# Side-chain swaps in a minibinder against a DUF1064 protein

The target was a DUF1064 domain-containing protein from Bacteroidales.

Target sequence: MTIEELRKHSREITSRSYGSGTSKYHAERVGGHASKKEHNRANQLKLMQRAGVISGLREQVSYVVIPAQRDGAGKLLEHACRYIADFVYYDKNGELVVEDTKGFKTPEYKIKRKLMLLVHGIRIKET

Starting binder sequence: SVAEDARRASILRALFAAIKRDYGIDVMGDGILPDPDDSDDMRDIKKLARKLRRIYDILLRRLAAAQ

Predicted complex (target, then binder):
Amino acid sequence: MTIEELRKHSREITSRSYGSGTSKYHAERVGGHASKKEHNRANQLKLMQRAGVISGLREQVSYVVIPAQRDGAGKLLEHACRYIADFVYYDKNGELVVEDTKGFKTPEYKIKRKLMLLVHGIRIKET
Amino acid sequence: SVAEDARRASILRALFAAIKRDYGIDVMGDGILPDPDDSDDMRDIKKLARKLRRIYDILLRRLAAAQ
């Protein structure tokens, strides 16, 4: 699978609500501060979409940065490595924006941010 | 495919270099083993690093078998 095919595959799985289930990676939420900031940003983005400034707004979008690894018989050896973006949308120029409102950036997030750039060519917008 | 595995291995090598640079962790060595003195952050990054190393080892084995 090429990098472009991986990008398409990850987006298609996410569009089918695969990432709707809560990841165990949520166990160390940064207090209510991050939740409040995320909530306020979601409201701003919804208004921008209603006004036609952005389009295709989705929340909690899962990207596969490394697919699951299986042996020749199809046995699962390792689960996929995923990044969950707070918001994904298209700006006024039709360009994809992947946005994260994380106030405090854990080392795990920073590593996954690198993977998003290396695998998908996506520089995350940090707000 | 072999080409996809090679690309993923190359990406992981670049990431391992970045992890070593940023956190002082040699993913290819023993630096990813748990240490009782590890902070919570270090514990979490080492857990992810160990998963990435296992994936890398799988990719290398497949590449070697394809030769």
């Amino acid at each position: 699978m090429t990098i472009e095919e991986l990008r398409k595959h990850s987006r298609e799985i996410t569009s089918r609500s695969y990432g709707s289930g809560t990841s165990k990676y949520h166990a160390e939420r940064v207090g209510g501060h991050a939740s409040k900031k995320e909530h306020n940003r979601a409201n701003q983005l919804k208004l921008m979409q209603r006004a036609g400034v952005i389009s295709g707004l989705r929340e909690q979008v899962s990207y596969v940065v490394i697919p699951a690894q299986r042996d020749g018989a199809g046995k699962l050896l390792e689960h996929a490595c995923r990044y969950i973006a707070d918001f994904v949308y298209y700006d006024k120029n039709g360009e994809l924006v992947v946005e994260d409102t994380k106030g405090f950036k854990t080392p795990e997030y920073k590593i996954k941010r690198k993977l998003m750039l290396l695998v998908h060519g996506i520089r995350i917008k940090e707000t | 495919s072999v080409a996809e595995d090679a690309r993923r291995a190359s990406i992981l090598r670049a990431l391992f270099a970045a992890i070593k640079r940023d956190y002082g962790i040699d993913v290819m060595g023993d630096g990813i083993l748990p240490d009782p003195d590890d902070s919570d952050d270090m514990r979490d990054i080492k857990k992810l690093a160990r998963k990435l190393r296992r994936i890398y080892d799988i990719l290398l084995r497949r590449l070697a078998a394809a030769q």

Every structure and ranking here was predicted from a model of the interface, and none was measured.

## Outer positions on the two helices

The first trial, Ile58Met, ranked far worse than the starting design, which remained the parent sequence. From the binder's second helix, Ile58 had rested against Gln69 and Leu77 in a target loop. With methionine, the binder could not be placed on the target with confidence. Both residues are hydrophobic, so the loss suggested that isoleucine's compact, branched shape mattered more than greasiness alone.

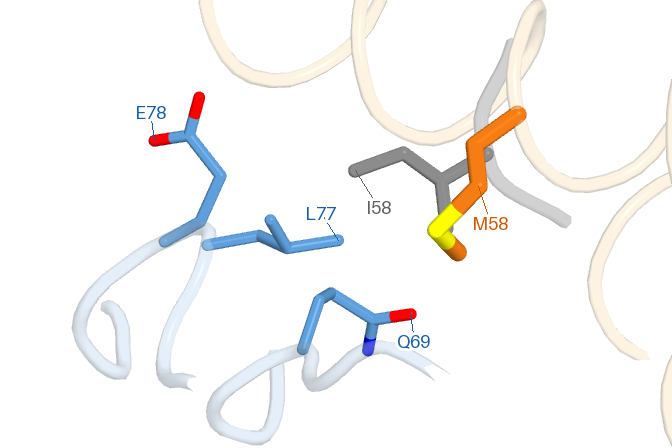
Ile58Met is shown with the old side chain in gray, the new one in orange, and target residues Gln69, Leu77 and Glu78 in blue. Throughout, dashed lines are the polar contacts of just the one model drawn; some don't hold up in repeat predictions, and the text doesn't count them.

Asp22Asn, on the first helix, also ranked far worse and was dropped. Binder Asp22 had made no lasting contact with the target, yet replacing its carboxylate with a neutral amide left no reliable model of the complex. The contacts did not explain this, though the negative charge may have acted at a distance or steadied the binder itself.

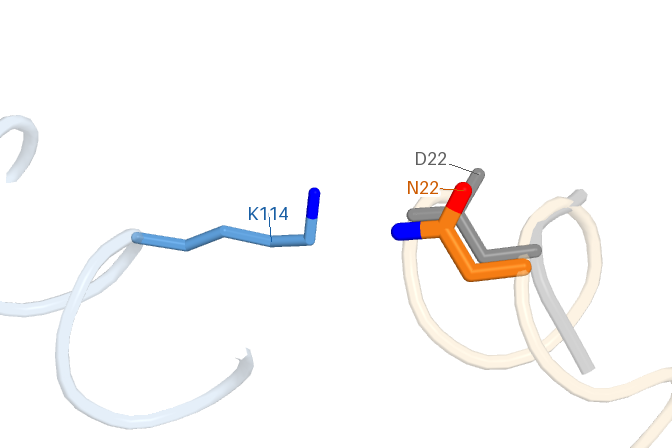
Asp22Asn is shown near target Lys114, with the variant laid onto the parent's pose.

The Ile11Tyr swap left the ranking about level, so isoleucine stayed. Ile11, on the binder's first helix, had lain against Leu118 and Val119 of a target helix. Tyrosine kept those contacts and added a hydrogen bond to the Leu118 backbone. The site apparently had room for a ring, but the extra bond brought no clear gain in predicted binding.

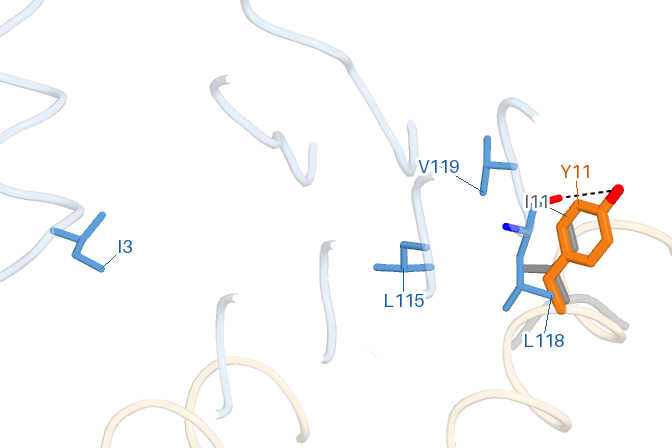
Ile11Tyr appears beside target Ile3, Leu115, Leu118 and Val119.

Glu4Gln made no appreciable difference to the ranking and was not kept. Near the beginning of the binder's first helix, neither glutamate nor glutamine touched the target consistently. As at position 22, the swap turned an acid into its amide, but here the charge seemed dispensable.

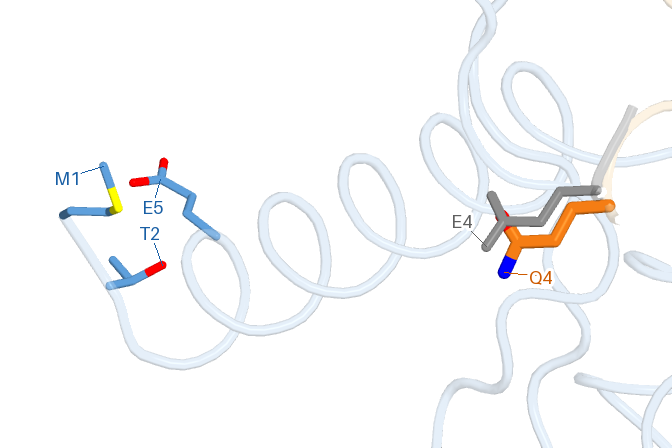
Glu4Gln is drawn with target Met1, Thr2 and Glu5.

## The second helix and the loop before it

With Lys51Tyr, the design ranked far worse, and lysine was retained. Binder Lys51 had hydrogen-bonded to the backbone of target His79 and Ala80, whereas the tyrosine variant had no dependable placement. A slender, flexible lysine can bring its amine to the exposed carbonyls of a loop, a geometry that a rigid ring probably could not reproduce.

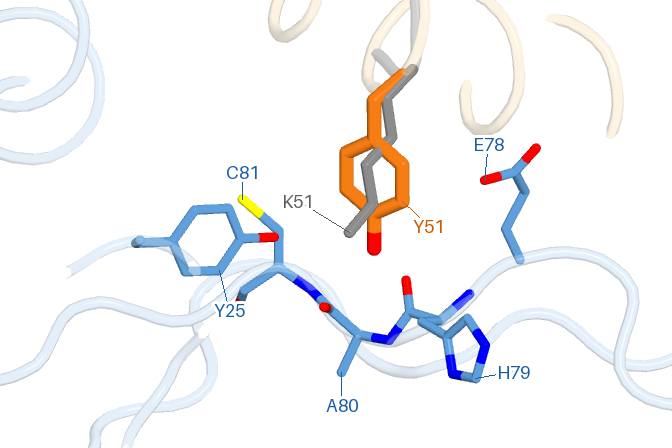
Lys51Tyr is overlaid on the parent's pose, with target Tyr25, Glu78, His79, Ala80 and Cys81.

Leu48His likewise ranked far worse than the parent sequence and was set aside. Binder Leu48 had nestled against Glu108 and Ile111 on the target helix. With histidine, the position of the binder became uncertain. Its flat, polar ring was plausibly a poor substitute for leucine beside the hydrocarbon side chain of target Ile111, since burying a polar group is costly without a hydrogen-bond partner.

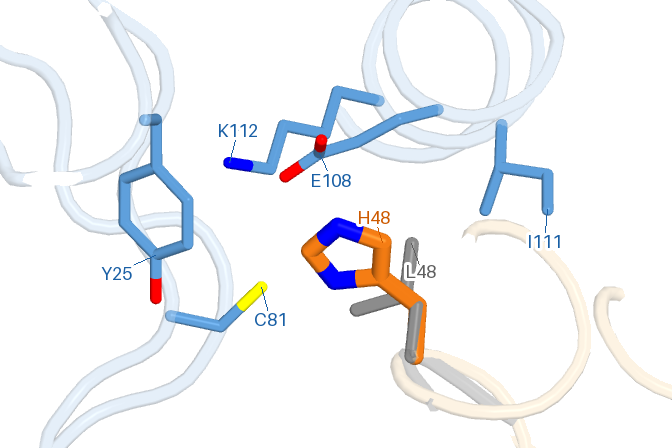
Leu48His is shown on the parent's pose among target Tyr25, Cys81, Glu108, Ile111 and Lys112.

Asp44Arg ranked better, and this variant became the parent sequence. Asp44, early in the binder's second helix, had no persistent target contact, while arginine just grazed target Glu108. Exchanging a negative charge for a positive one near that glutamate may have improved the electrostatics. The contact was marginal, however, and the binder also shifted on the target, so the gain could not be pinned on a specific pairing.

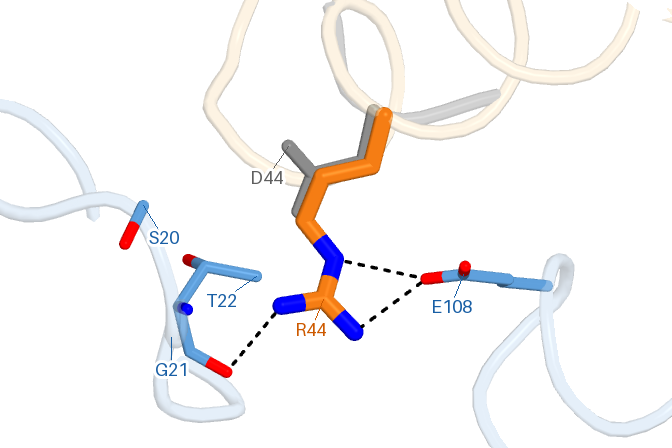
Asp44Arg is shown with target Ser20, Gly21, Thr22 and Glu108, with the old binder laid onto the new pose.

The Asp37Glu trial ranked about the same as its parent, and aspartate remained. This position lay in a binder loop, where neither residue held a contact with the target. Glutamate preserved the charge and added only a methylene group, which presumably changed little that the target could sense.

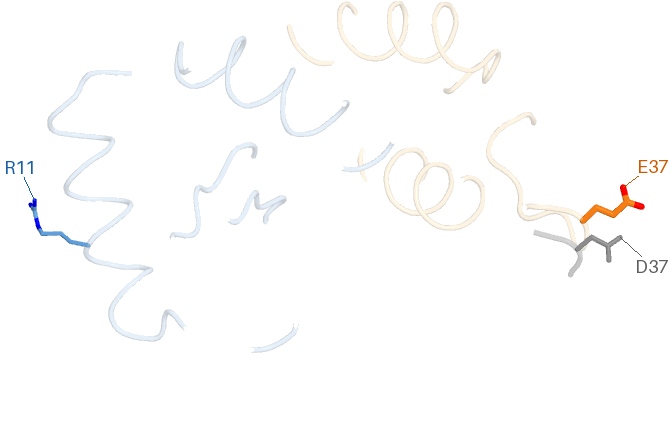
Asp37Glu is pictured with target Arg11.

Back on the second helix, Ile58Lys ranked far worse and was discarded. Where isoleucine had fitted against target Gln69 and Leu77, lysine gave no trustworthy arrangement of the complex. Charge alone was an unlikely explanation, because neutral methionine had fared similarly. Both replacements were long, flexible and unbranched.

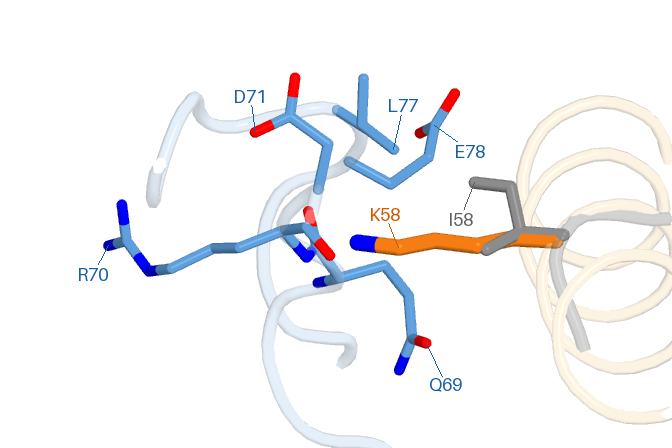
Ile58Lys is superposed on the parent's pose near target Gln69, Arg70, Asp71, Leu77 and Glu78.

Ile58Arg, too, ranked far worse, leaving the parent sequence unchanged. Giving up isoleucine's fit against target Gln69 and Leu77 again left the binder's placement in doubt. Arginine can pair with acids, but having target Glu78 in the same loop did not rescue it. Together, the methionine, lysine and arginine variants pointed to a need for short, branched hydrophobic bulk here.

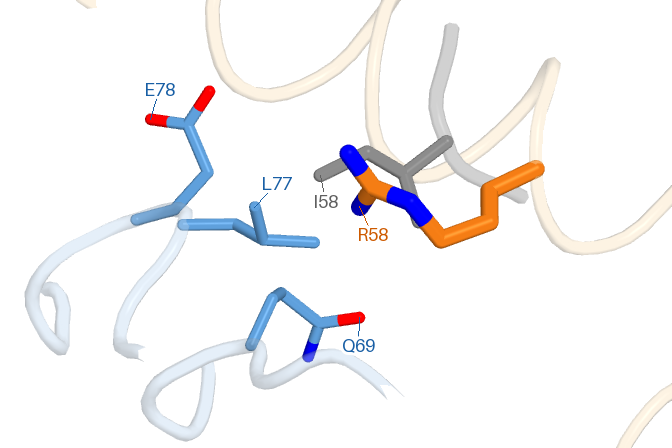
Ile58Arg appears with target Gln69, Leu77 and Glu78.

## Around target Pro107

Ile45Leu ranked far better and joined Arg44 in the parent sequence. Both residues, on the binder's second helix, leaned on target Pro107, and elsewhere binder Arg54 lost its packing against target Glu78. These contacts did not account for so large a gain. Leucine branches farther from the backbone and generally suits a helix better than isoleucine, so it may have steadied the helix or met the proline ring at a better angle.

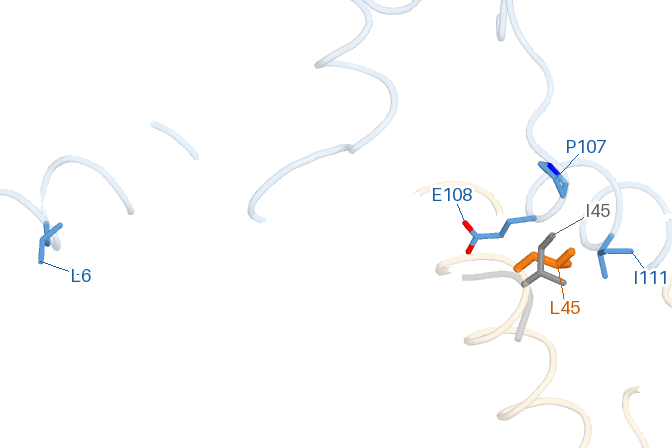
Ile45Leu is shown among target Leu6, Pro107, Glu108 and Ile111.

The Tyr23Val variant ranked far worse than this new parent and was not carried forward. Tyr23 had reached from the binder's first helix to target Pro107, but valine made no stable target contact. Binder Leu45 picked up packing against target Ile111, which did not make up the difference. Aromatic rings often stack well against proline, and valine was probably too short to bridge the gap.

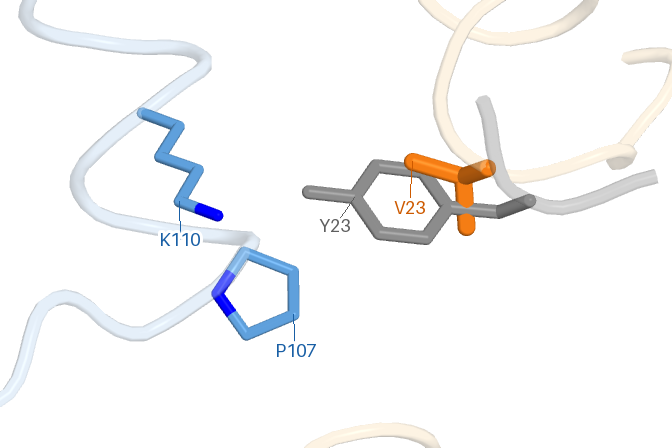
Tyr23Val is drawn beside target Pro107 and Lys110.

## Along the face of the second helix

Ile55Gln ranked worse, so isoleucine was kept. Binder Ile55 had sat against target Ile66, Gln69 and Glu78. Glutamine preserved those contacts and added hydrogen bonds to target Gln69 and to the backbone of target Pro67 and His79. Meanwhile, binder Arg54 gained packing against target Glu78 and binder Lys51 lost it. The new bonds may not have repaid the cost of stripping water from an amide and placing it beside hydrophobic Ile66.

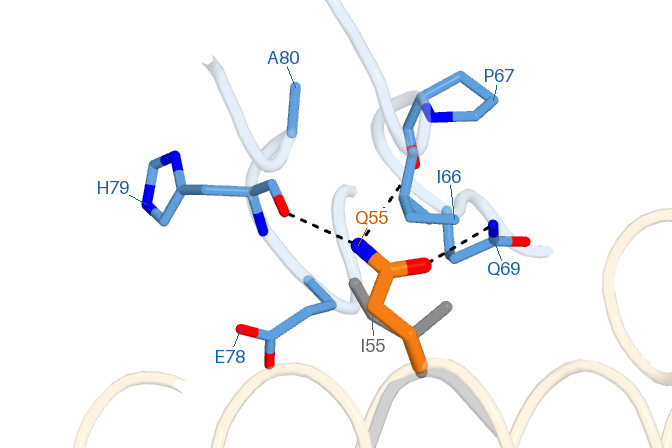
Ile55Gln is shown with target Ile66, Pro67, Gln69, Glu78, His79 and Ala80, with the old binder aligned to the new pose.

A worse ranking followed Arg44Tyr, and the parent sequence stood. Arginine's light touch on target Glu108 gave way to tyrosine packing against target His26, and the binder moved on the target. The new contact apparently did not compensate for what arginine had offered, perhaps its positive charge or its flexibility.

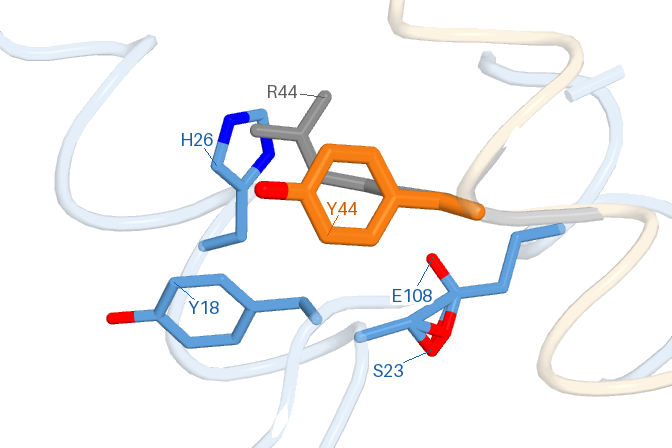
Arg44Tyr appears with target Tyr18, Ser23, His26 and Glu108, with the old binder laid onto the new pose.

Arg44Trp ranked far worse than the parent sequence, which again kept arginine. With tryptophan replacing the side chain that had brushed target Glu108, the complex could no longer be modeled with confidence. Arginine had now outranked aspartate, tyrosine and tryptophan, consistent with a preference for a flexible, positive residue over an acid or a bulky ring.

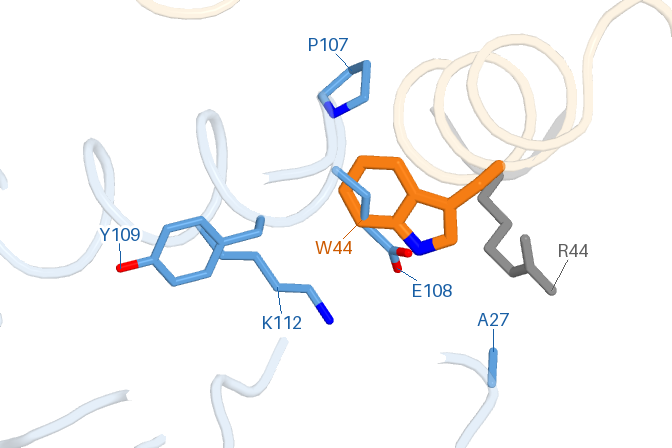
Arg44Trp is overlaid on the parent's pose near target Ala27, Pro107, Glu108, Tyr109 and Lys112.

## The first helix and the edge at target Glu78

Arg8Leu ranked roughly even with the parent sequence and was not adopted. On the binder's first helix, Arg8 had lain against target Pro67, whereas leucine met target Ile66, and binder Leu12 lost its own contact with that residue. Binder Glu4 gained packing and a backbone hydrogen bond at target Thr2, and binder Arg7 reached target Ile3. The gains and losses seemed to cancel.

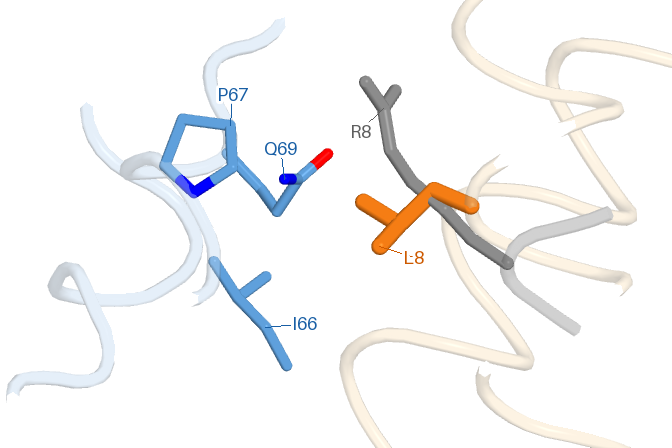
Arg8Leu is pictured with target Ile66, Pro67 and Gln69.

Leu15Val earned a better ranking and entered the parent sequence. Leu15, midway along the binder's first helix, had contacted target Ile111, Lys114 and Leu115, while valine touched only Leu115. The contacts alone did not explain the improvement. One possibility was that the smaller side chain relieved crowding against the target helix while keeping the site hydrophobic.

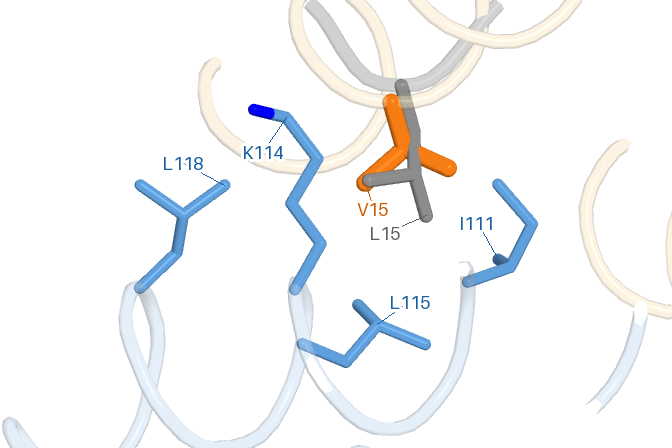
Leu15Val is shown facing target Ile111, Lys114, Leu115 and Leu118.

Arg54Lys left the ranking essentially unchanged, and arginine stayed. On the binder's second helix, Arg54 had formed a salt bridge with target Glu78, while lysine simply rested against that residue. Since both carry a positive charge, the exact geometry of the salt bridge appeared to matter little.

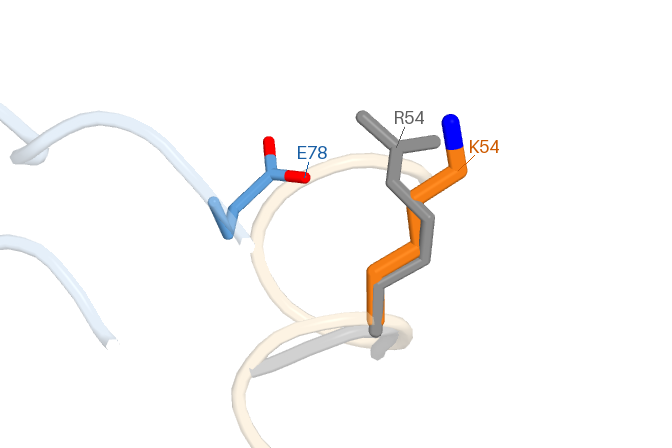
Arg54Lys is drawn with target Glu78.

## The whole interface

The best design carried Leu15Val, Asp44Arg and Ile45Leu. It ranked far better than the starting design, and its interface was predicted with confidence.

Final binder sequence: SVAEDARRASILRAVFAAIKRDYGIDVMGDGILPDPDDSDDMRRLKKLARKLRRIYDILLRRLAAAQ

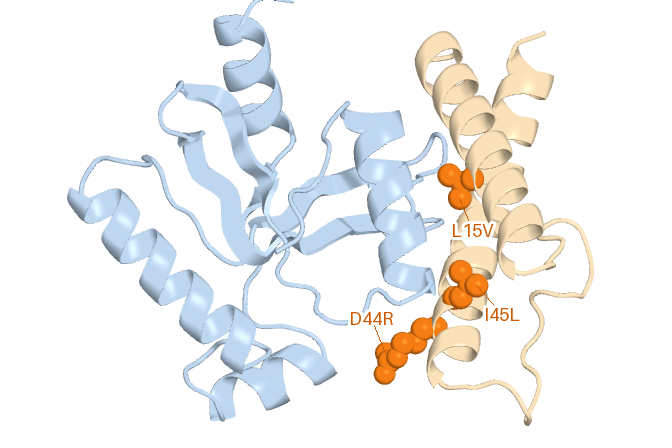
The whole final complex is shown with the target in pale blue, the binder in pale orange, and side chains that differ from the start as orange spheres.

The predictions favored a binder that laid hydrophobic side chains along the target helix from Pro107 to Val119. At target Pro107, they preferred tyrosine to valine at binder position 23 and leucine to isoleucine at 45. Farther along, they favored leucine over histidine at 48, against target Ile111, and valine over leucine at 15, against target Leu115. Position 11 accepted either isoleucine or tyrosine. Binder Ile19 and Leu52 also lined this surface but were not varied.

Across the target's strand and loop region from Ile66 to Cys81, the predictions favored isoleucine at binder positions 55 and 58, along with a lysine at 51 that could reach the loop backbone. They also preferred arginine at 44 and aspartate at 22, although these made little or no direct contact. Positions 4, 8, 37 and 54 tolerated the swaps tried.

The changes to avoid, by these rankings, were long unbranched side chains at 58, polar replacements at 48 and 55, aromatic rings at 44 and 51, a short side chain at 23, and a neutral amide at 22. Side-chain shape and charge appeared to be better guides to predicted affinity than added contacts or hydrogen bonds.